# Nanobody design against a protein-tyrosine-phosphatase

Target protein-tyrosine-phosphatase: MSHIHQQPEARGRTDAFGILVVCTGNICRSPLAERLLQAGLDEASPGAFEVSSAGTFAHSGNPAQPGSLTIAAQLGVGLEDFRARQLEEEHIARADLVLVLARSHRPEVLALSPSALKRTFTLREFARILDHMPLRLQREGTWPGLVAEAYRGRQHAAASVAEHDDVTDPYRLGPGAYDQMTQEMLPSLSTIIEAAVALRAK

Starting nanobody, numbered sequentially along its chain: EVQLVESGGGVVQPGGSLRLSCVASRIILSLRTMAWYRQTPGNQRDWLATISPLGNTDYADSVKGRFTVSRDNAKNTVYLQMNSLRPEDTALYYCRDETKKYWGQGTLVTVSS

Folding the sequences together gives this model.
Amino acid sequence: MSHIHQQPEARGRTDAFGILVVCTGNICRSPLAERLLQAGLDEASPGAFEVSSAGTFAHSGNPAQPGSLTIAAQLGVGLEDFRARQLEEEHIARADLVLVLARSHRPEVLALSPSALKRTFTLREFARILDHMPLRLQREGTWPGLVAEAYRGRQHAAASVAEHDDVTDPYRLGPGAYDQMTQEMLPSLSTIIEAAVALRAK
Amino acid sequence: EVQLVESGGGVVQPGGSLRLSCVASRIILSLRTMAWYRQTPGNQRDWLATISPLGNTDYADSVKGRFTVSRDNAKNTVYLQMNSLRPEDTALYYCRDETKKYWGQGTLVTVSS
């Protein structure tokens, strides 16, 4: 795979922009984010994106948690066939953008793949950077270009309060935590999908 | 260049009803927390109601039981149904995206006795 010079699954999918979403267990937060992002991005630009997810300490093989299944159904995406998986270097290497759901996940990603530094963001951080990015870049750029500009913008965007970058882990915490998770996560996913709509004519 | 455009304001008698609309462009309303506020001259904008992406709502005590926030995702529109209107409800009404903190231009409601 790494050998040669062409991606092994290159047919019809060689141009797809890869997004990897990372949380801890890969059963509450990142499965929902993956399916919502994939569905919204597919609607904006069919075939242009491949969204996947993994966990830094995953419940490998397990389905998504009931709270996330319920939310997915309410939002019109399927999650019943989802199975958790452990984050591996190969997953990071195949991604053009890595979105971690908490600041603590970033060093875990970078420990597996230091070269991912410039394409790894928290979800909320990345969405915030997109919100402040010049409209020209959002309408006329490319997705790799937006990622590079987001990295440059990270240094100039004042660091927000630390908790603004984390998505609450609702695992074993009840319905209130799932509500907080969605309030933190869904607007950021919306921002990313909206950026794809703005760029799709290019 | 998110736009939020409110409409449905007007003049109504005390005890009457109005339904305000907020049409959004360039945002996916179903994934956003949206709110309604109102403002009288010389005062800050007061929060009235919020609706989350999953449809959970919350209301200020001053309007609870009289106002209902809802949305139609197919039309990318948020509504504020206002019943049992009182003269003190006279104000400029705004919708807002609570994440991006974008405001609409407002729609005037006048409750005259």
């Amino acid at each position: 795979m790494s050998h040669i010079h062409q991606q092994p699954e290159a047919r019809g999918r060689t141009d797809a922009f890869g997004i990897l979403v990372v949380c801890t267990g890969n059963i509450c937060r990142s499965p929902l984010a993956e399916r919502l992002l994939q569905a919204g991005l597919d609607e904006a630009s069919p075939g242009a994106f491949e969204v996947s997810s993994a966990g830094t300490f995953a419940h490998s093989g397990n389905p998504a948690q009931p709270g996330s299944l319920t939310i997915a159904a309410q939002l019109g995406v399927g999650l019943e066939d989802f199975r958790a998986r452990q984050l591996e270097e190969e997953h990071i290497a195949r991604a053009d953008l890595v979105l971690v759901l908490a600041r603590s996940h970033r060093p875990e990603v970078l420990a597996l793949s230091p070269s991912a530094l410039k394409r790894t963001f928290t979800l909320r951080e990345f969405a915030r950077i997109l919100d402040h990015m010049p409209l020209r870049l959002q309408r006329e750029g490319t997705w790799p270009g937006l990622v590079a500009e987001a990295y440059r913008g990270r240094q100039h965007a004042a660091a927000s309060v630390a908790e603004h970058d984390d998505v609450t882990d609702p695992y074993r915490l009840g319905p209130g935590a799932y509500d907080q998770m969605t309030q933190e996560m869904l607007p950021s996913l919306s921002t990313i999908i909206e950026a794809a709509v703005a760029l799709r004519a290019k | 260049e998110v736009q939020l455009v409110e409409s449905g304001g007007g003049v109504v008698q005390p005890g009457g009803s109005l339904r305000l609309s907020c049409v959004a462009s360039r945002i996916i309303l179903s994934l956003r927390t949206m709110a309604w506020y109102r403002q009288t001259p010389g005062n800050q904008r007061d929060w009235l109601a919020t609706i989350s992406p999953l449809g959970n709502t919350d209301y200020a005590d001053s309007v609870k039981g009289r106002f209902t926030v809802s949305r139609d995702n197919a039309k990318n529109t948020v509504y504020l149904q206002m019943n049992s209107l009182r003269p003190e409800d006279t104000a400029l009404y705004y919708c807002r995206d609570e994440t991006k903190k974008y405001w609409g231009q407002g729609t005037l409601v006048t409750v005259s006795s």

All structures and binding effects described here are computed predictions rather than measurements.

## The target's acidic residues D131 and E194

Q: Binder K100, in CDR3, forms salt bridges with target D131 and E194. What does the swap K100->H do?

A: Predicted binding is unchanged, so the starting design remains the running best. H100 hydrogen-bonds to target D131 and T191, and binder S52 gains contact with target Q183. These contacts may offset the lost salt bridges.

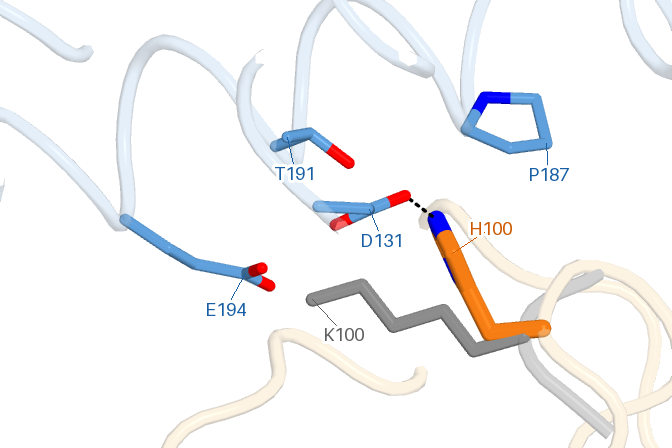
K100->H with target D131, P187, T191 and E194, showing the old side chain in gray, the new one in orange and target residues in blue. The close-ups each come from a single predicted structure, whose polar contacts are dashed; the text counts only contacts that most of the models share.

Q: Binder I27, in CDR1, rests against target E194. How does I27->M fare?

A: Predicted affinity holds steady, and the swap is not kept. Methionine, also nonpolar, makes the same contact.

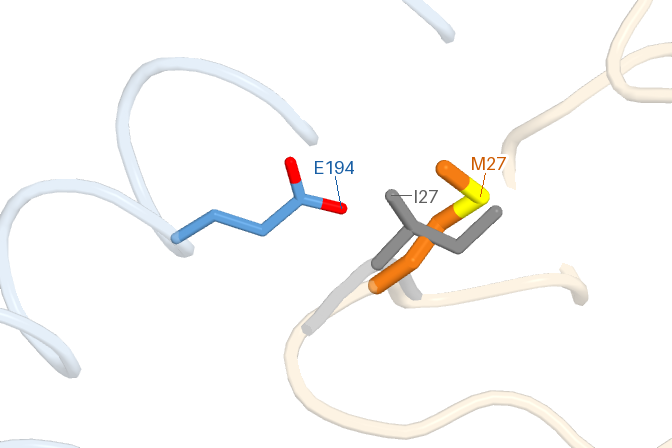
I27->M beside target E194.

## The binder's CDR2 and CDR1 loops

Q: Binder L54, in CDR2, lies against target I71, L75 and T182. What follows from L54->S?

A: Predicted affinity falls, and leucine stays. The variant cannot be placed reliably on the target, so its contacts are unknown. Serine may be too small and polar for this largely nonpolar patch.

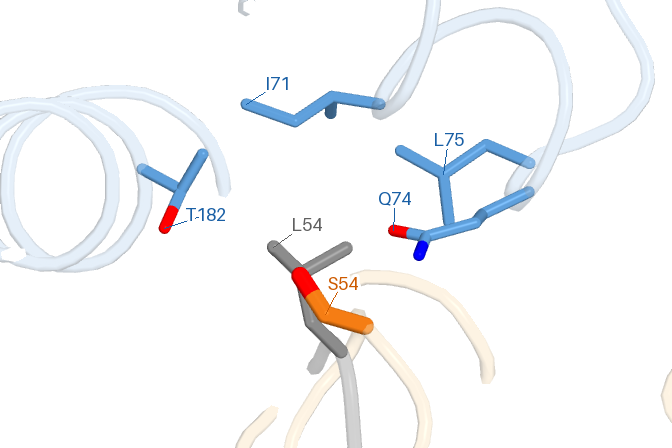
L54->S with target I71, Q74, L75 and T182.

Q: Binder I28 touches target I193 and E194, with a backbone hydrogen bond to E194. What about I28->P?

A: Predicted binding is improved, making this variant the running best. P28 keeps the I193 contact but loses E194, to which binder Y102 now hydrogen-bonds. Binder R32 settles against target S190 and gives up its hydrogen bond to T191, while binder N56 loses one to target D179. Proline restricts the backbone and may hold CDR1 in a favorable shape.

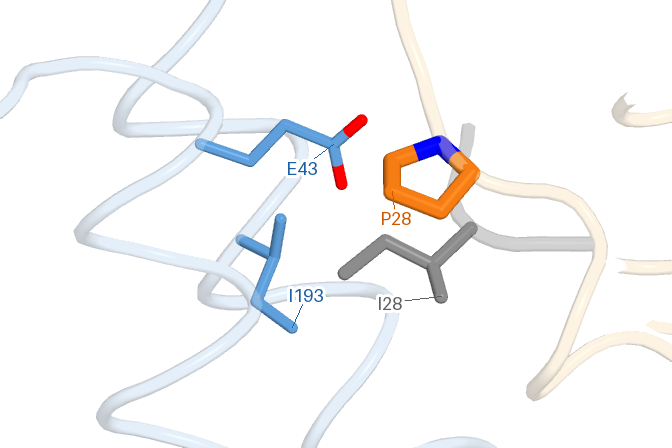
I28->P near target E43 and I193, with the old binder laid onto the new pose.

Q: Binder L54 now contacts target I71, Q74, L75 and T182. How does L54->F compare?

A: Predicted binding is greatly reduced, and the swap is dropped. F54 touches the same residues, but binder L31 loses contact with target S190. The bulky ring may nudge the binder out of position.

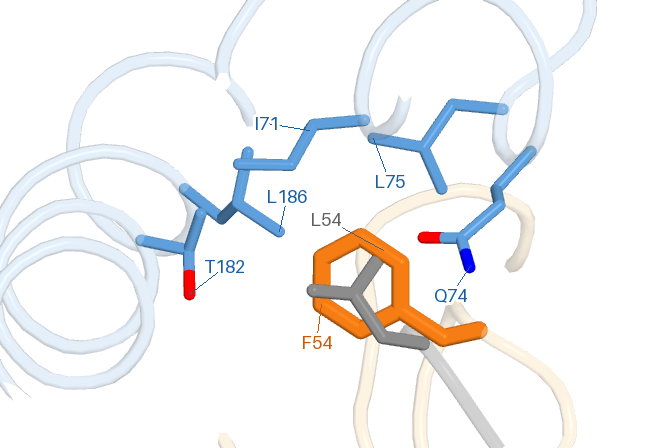
L54->F among target I71, Q74, L75, T182 and L186.

## Around target E194

Q: Binder I27 still leans on target E194. What happens with I27->S?

A: Predicted affinity falls, so isoleucine stays. S27 touches E194 and hydrogen-bonds to it, while binder Y102 loses its own bond to that residue. The new bond may simply displace a more useful one.

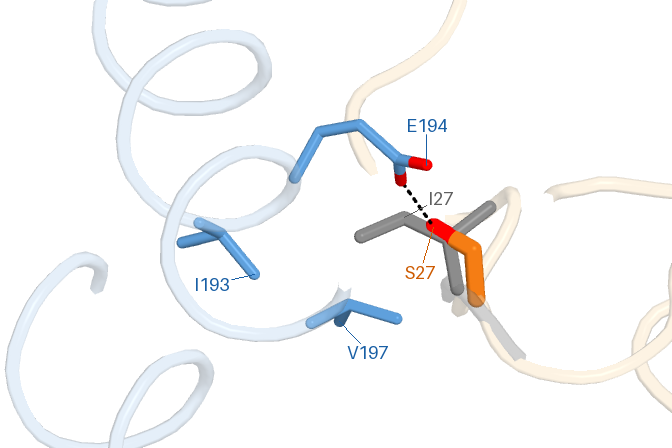
I27->S with target I193, E194 and V197.

Q: And I27->L, at that same contact with target E194?

A: There is no real change in predicted binding, or in the running best. Leucine preserves the contact, as methionine did, suggesting that nonpolar bulk matters more here than exact shape.

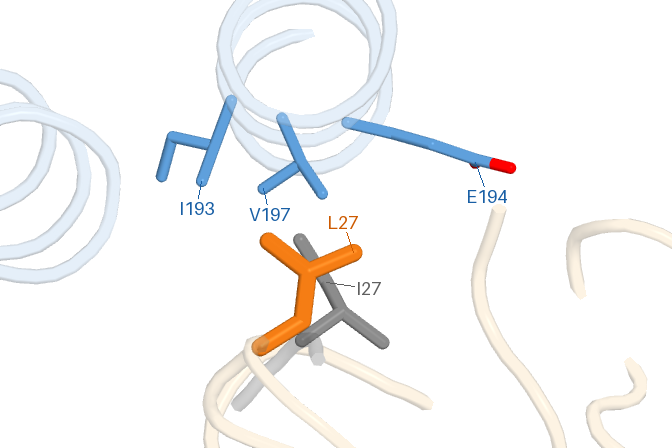
I27->L with target I193, E194 and V197.

Q: Binder Y102, in CDR3, lies against target E194 and hydrogen-bonds to it. What is the effect of Y102->V?

A: Predicted binding is reduced, and tyrosine is retained. V102 makes no lasting contact with the target, probably because it is short and has no side-chain donor for the carboxylate.

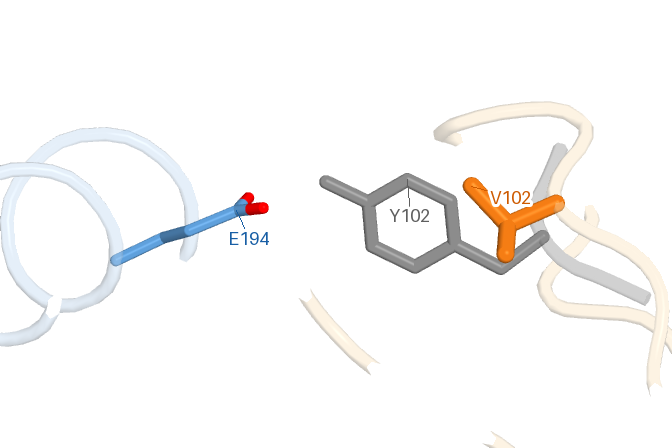
Y102->V near target E194.

Q: Y102->F keeps the ring that meets target E194 and removes the hydroxyl. What results?

A: Predicted affinity falls again, and this swap is also set aside. F102 has no persistent target contact, which suggests that the hydroxyl's hydrogen bond holds the ring against E194.

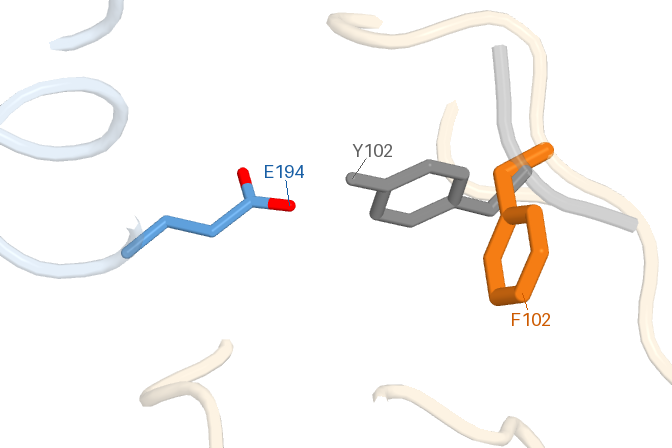
Y102->F near target E194.

## Near target L75 and S190

Q: Binder L54 sits against target I71, Q74, L75 and T182. Where does L54->T lead?

A: Predicted binding is essentially unchanged, and the running best keeps leucine. T54 only grazes target I71 and Q74, so extensive contact here seems dispensable. The contacts do not explain why threonine is tolerated when serine, tried on the starting design, is not.

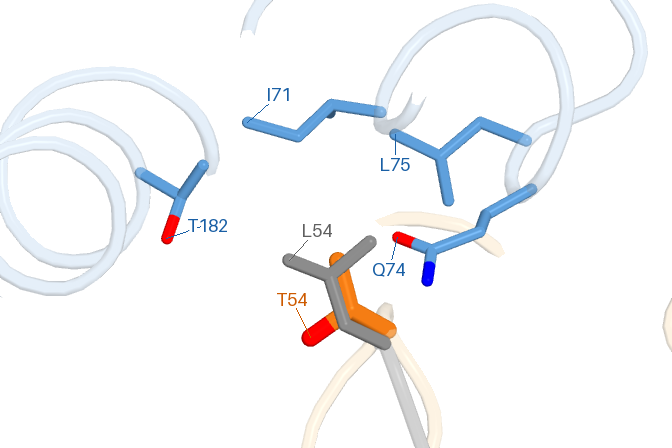
L54->T with target I71, Q74, L75 and T182.

Q: Binder R32, in CDR1, touches and hydrogen-bonds to target S190 and forms a salt bridge with E194. What does R32->G do?

A: The variant has reduced predicted binding and is discarded. G32 has no stable hold on the target, and binder L54 loses contact with target Q74. Arginine's reach and positive charge probably anchor the loop, though glycine's flexibility could also contribute.

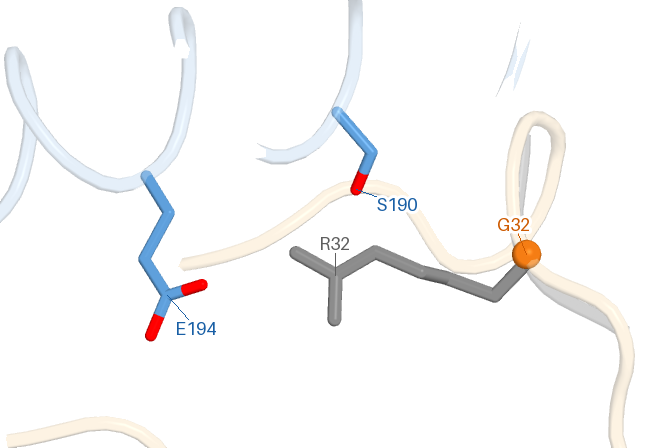
R32->G with target S190 and E194.

## Binder position 30

Q: Binder S30, in CDR1, only brushes target L75. How does S30->F fare?

A: Predicted affinity rises, and the variant becomes the running best. F30 lies against target G40, and binder P28 gains contact with target E43, although binder L54 loses target I71. Glycine has no side chain, so it likely leaves room on the helix for a flat ring.

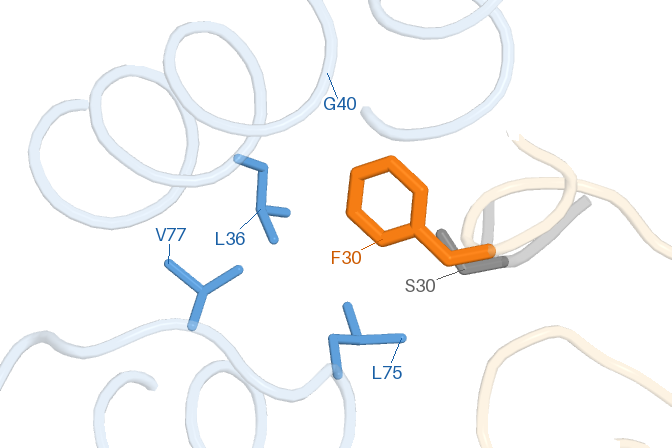
S30->F among target L36, G40, L75 and V77.

Q: With binder F30 resting on target G40, what comes of F30->Y?

A: Predicted binding is reduced, so phenylalanine stays. Y30 still touches G40 and hydrogen-bonds to the backbone of target L36 and G40. Those bonds may not repay the cost of stripping water from the hydroxyl.

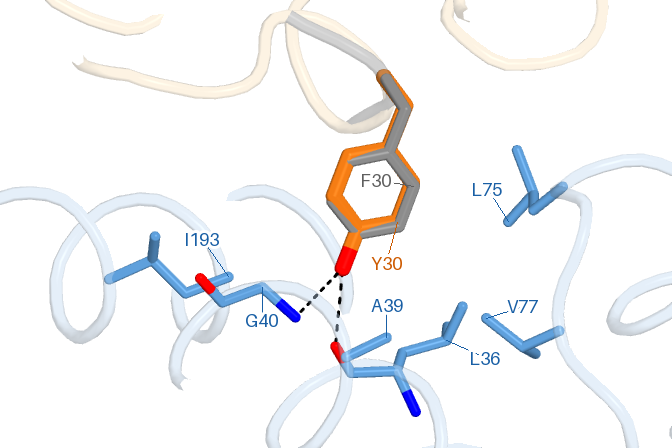
F30->Y among target L36, A39, G40, L75, V77 and I193.

Q: F30->A replaces the ring on target G40 with a methyl group. What is the outcome?

A: Predicted affinity falls, leaving the running best as it is. A30 only skims target L75, and binder P28 loses target E43. Alanine, like serine, seems too small to fill the space.

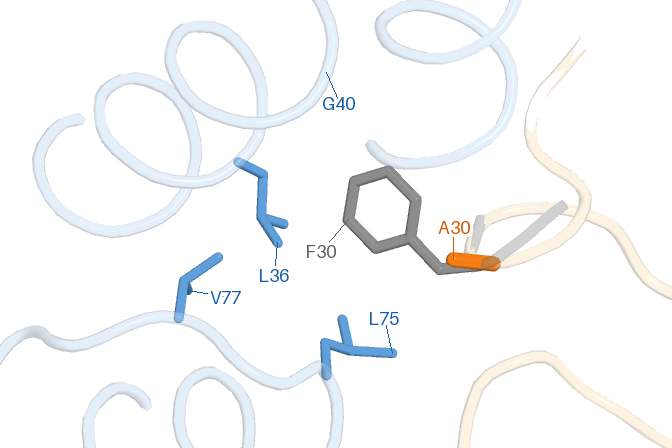
F30->A among target L36, G40, L75 and V77.

## Target L186 and P187

Q: Binder P53, in CDR2, sits against target L186. What happens with P53->F?

A: Predicted affinity falls sharply, and proline is retained. No reliable bound arrangement emerges, so the cause is uncertain. The ring may be too large, or the loop may need proline's rigidity.

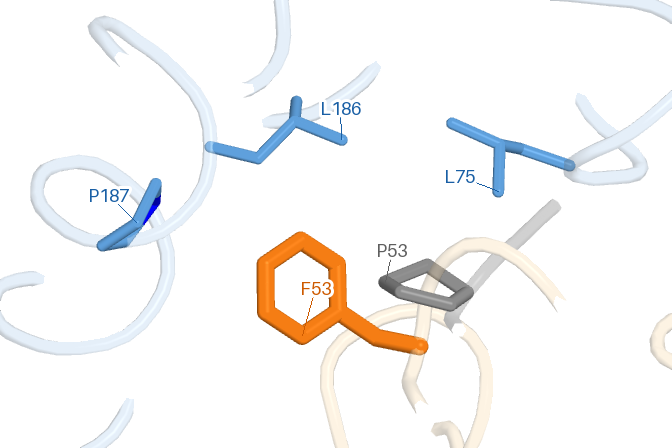
P53->F with target L75, L186 and P187.

Q: Binder T99, in CDR3, touches target P187 in the starting design but has no consistent contact in the running best. What does T99->L do?

A: Predicted binding is improved, and this variant takes over as the running best. L99 rests against target P187, probably because its longer, nonpolar side chain can reach the proline ring.

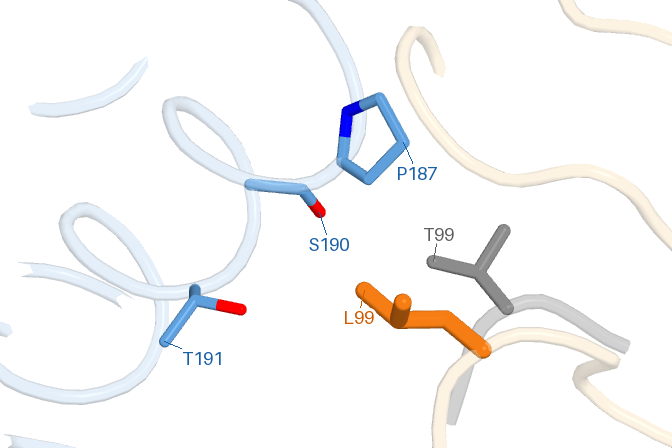
T99->L with target P187, S190 and T191.

## What this target wants from a binder

The best design overall carries I28->P, S30->F and T99->L. Its interface is modelled with confidence, and its predicted binding is greatly improved over the start.

Final sequence: EVQLVESGGGVVQPGGSLRLSCVASRIPLFLRTMAWYRQTPGNQRDWLATISPLGNTDYADSVKGRFTVSRDNAKNTVYLQMNSLRPEDTALYYCRDELKKYWGQGTLVTVSS

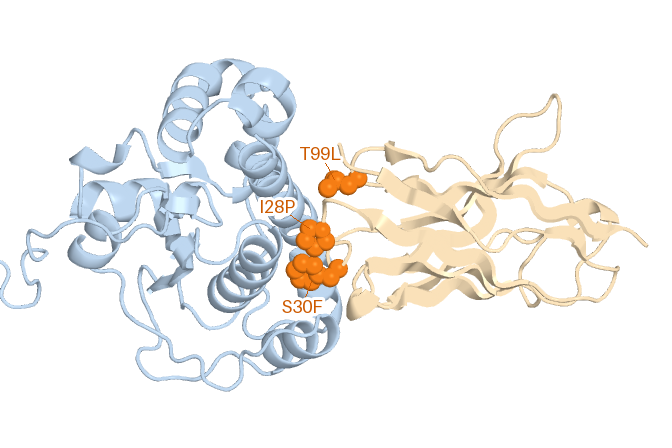
The whole final complex, with the target in pale blue, the binder in pale orange and the side chains that differ from the start as orange spheres.

The predictions favor nonpolar side chains fitted to the target's helices: binder P28 against target E43 and I193, F30 over G40, P53 against L186 and L99 on P187. Binder L31, never swapped, also contacts target L36, L186, L189 and S190.

They also favor specific polar partners for target E194: the charge of binder R32, which hydrogen-bonds to target S190 as well, and the hydroxyl of binder Y102. Other binder positions allow some choice. Position 27 accepts isoleucine, leucine or methionine, and position 54 leucine or threonine. Position 100, beside target D131, accepts lysine or histidine, at least in the starting design.

In the binder, the predictions argue against phenylalanine at 53 or 54 above all, and also against serine at 27 or 54, glycine at 32, a small side chain at 30 and loss of the hydroxyl at 102. A new hydrogen bond is no guarantee of a gain: S27 and Y30 both bond to the target, yet predicted affinity falls with each.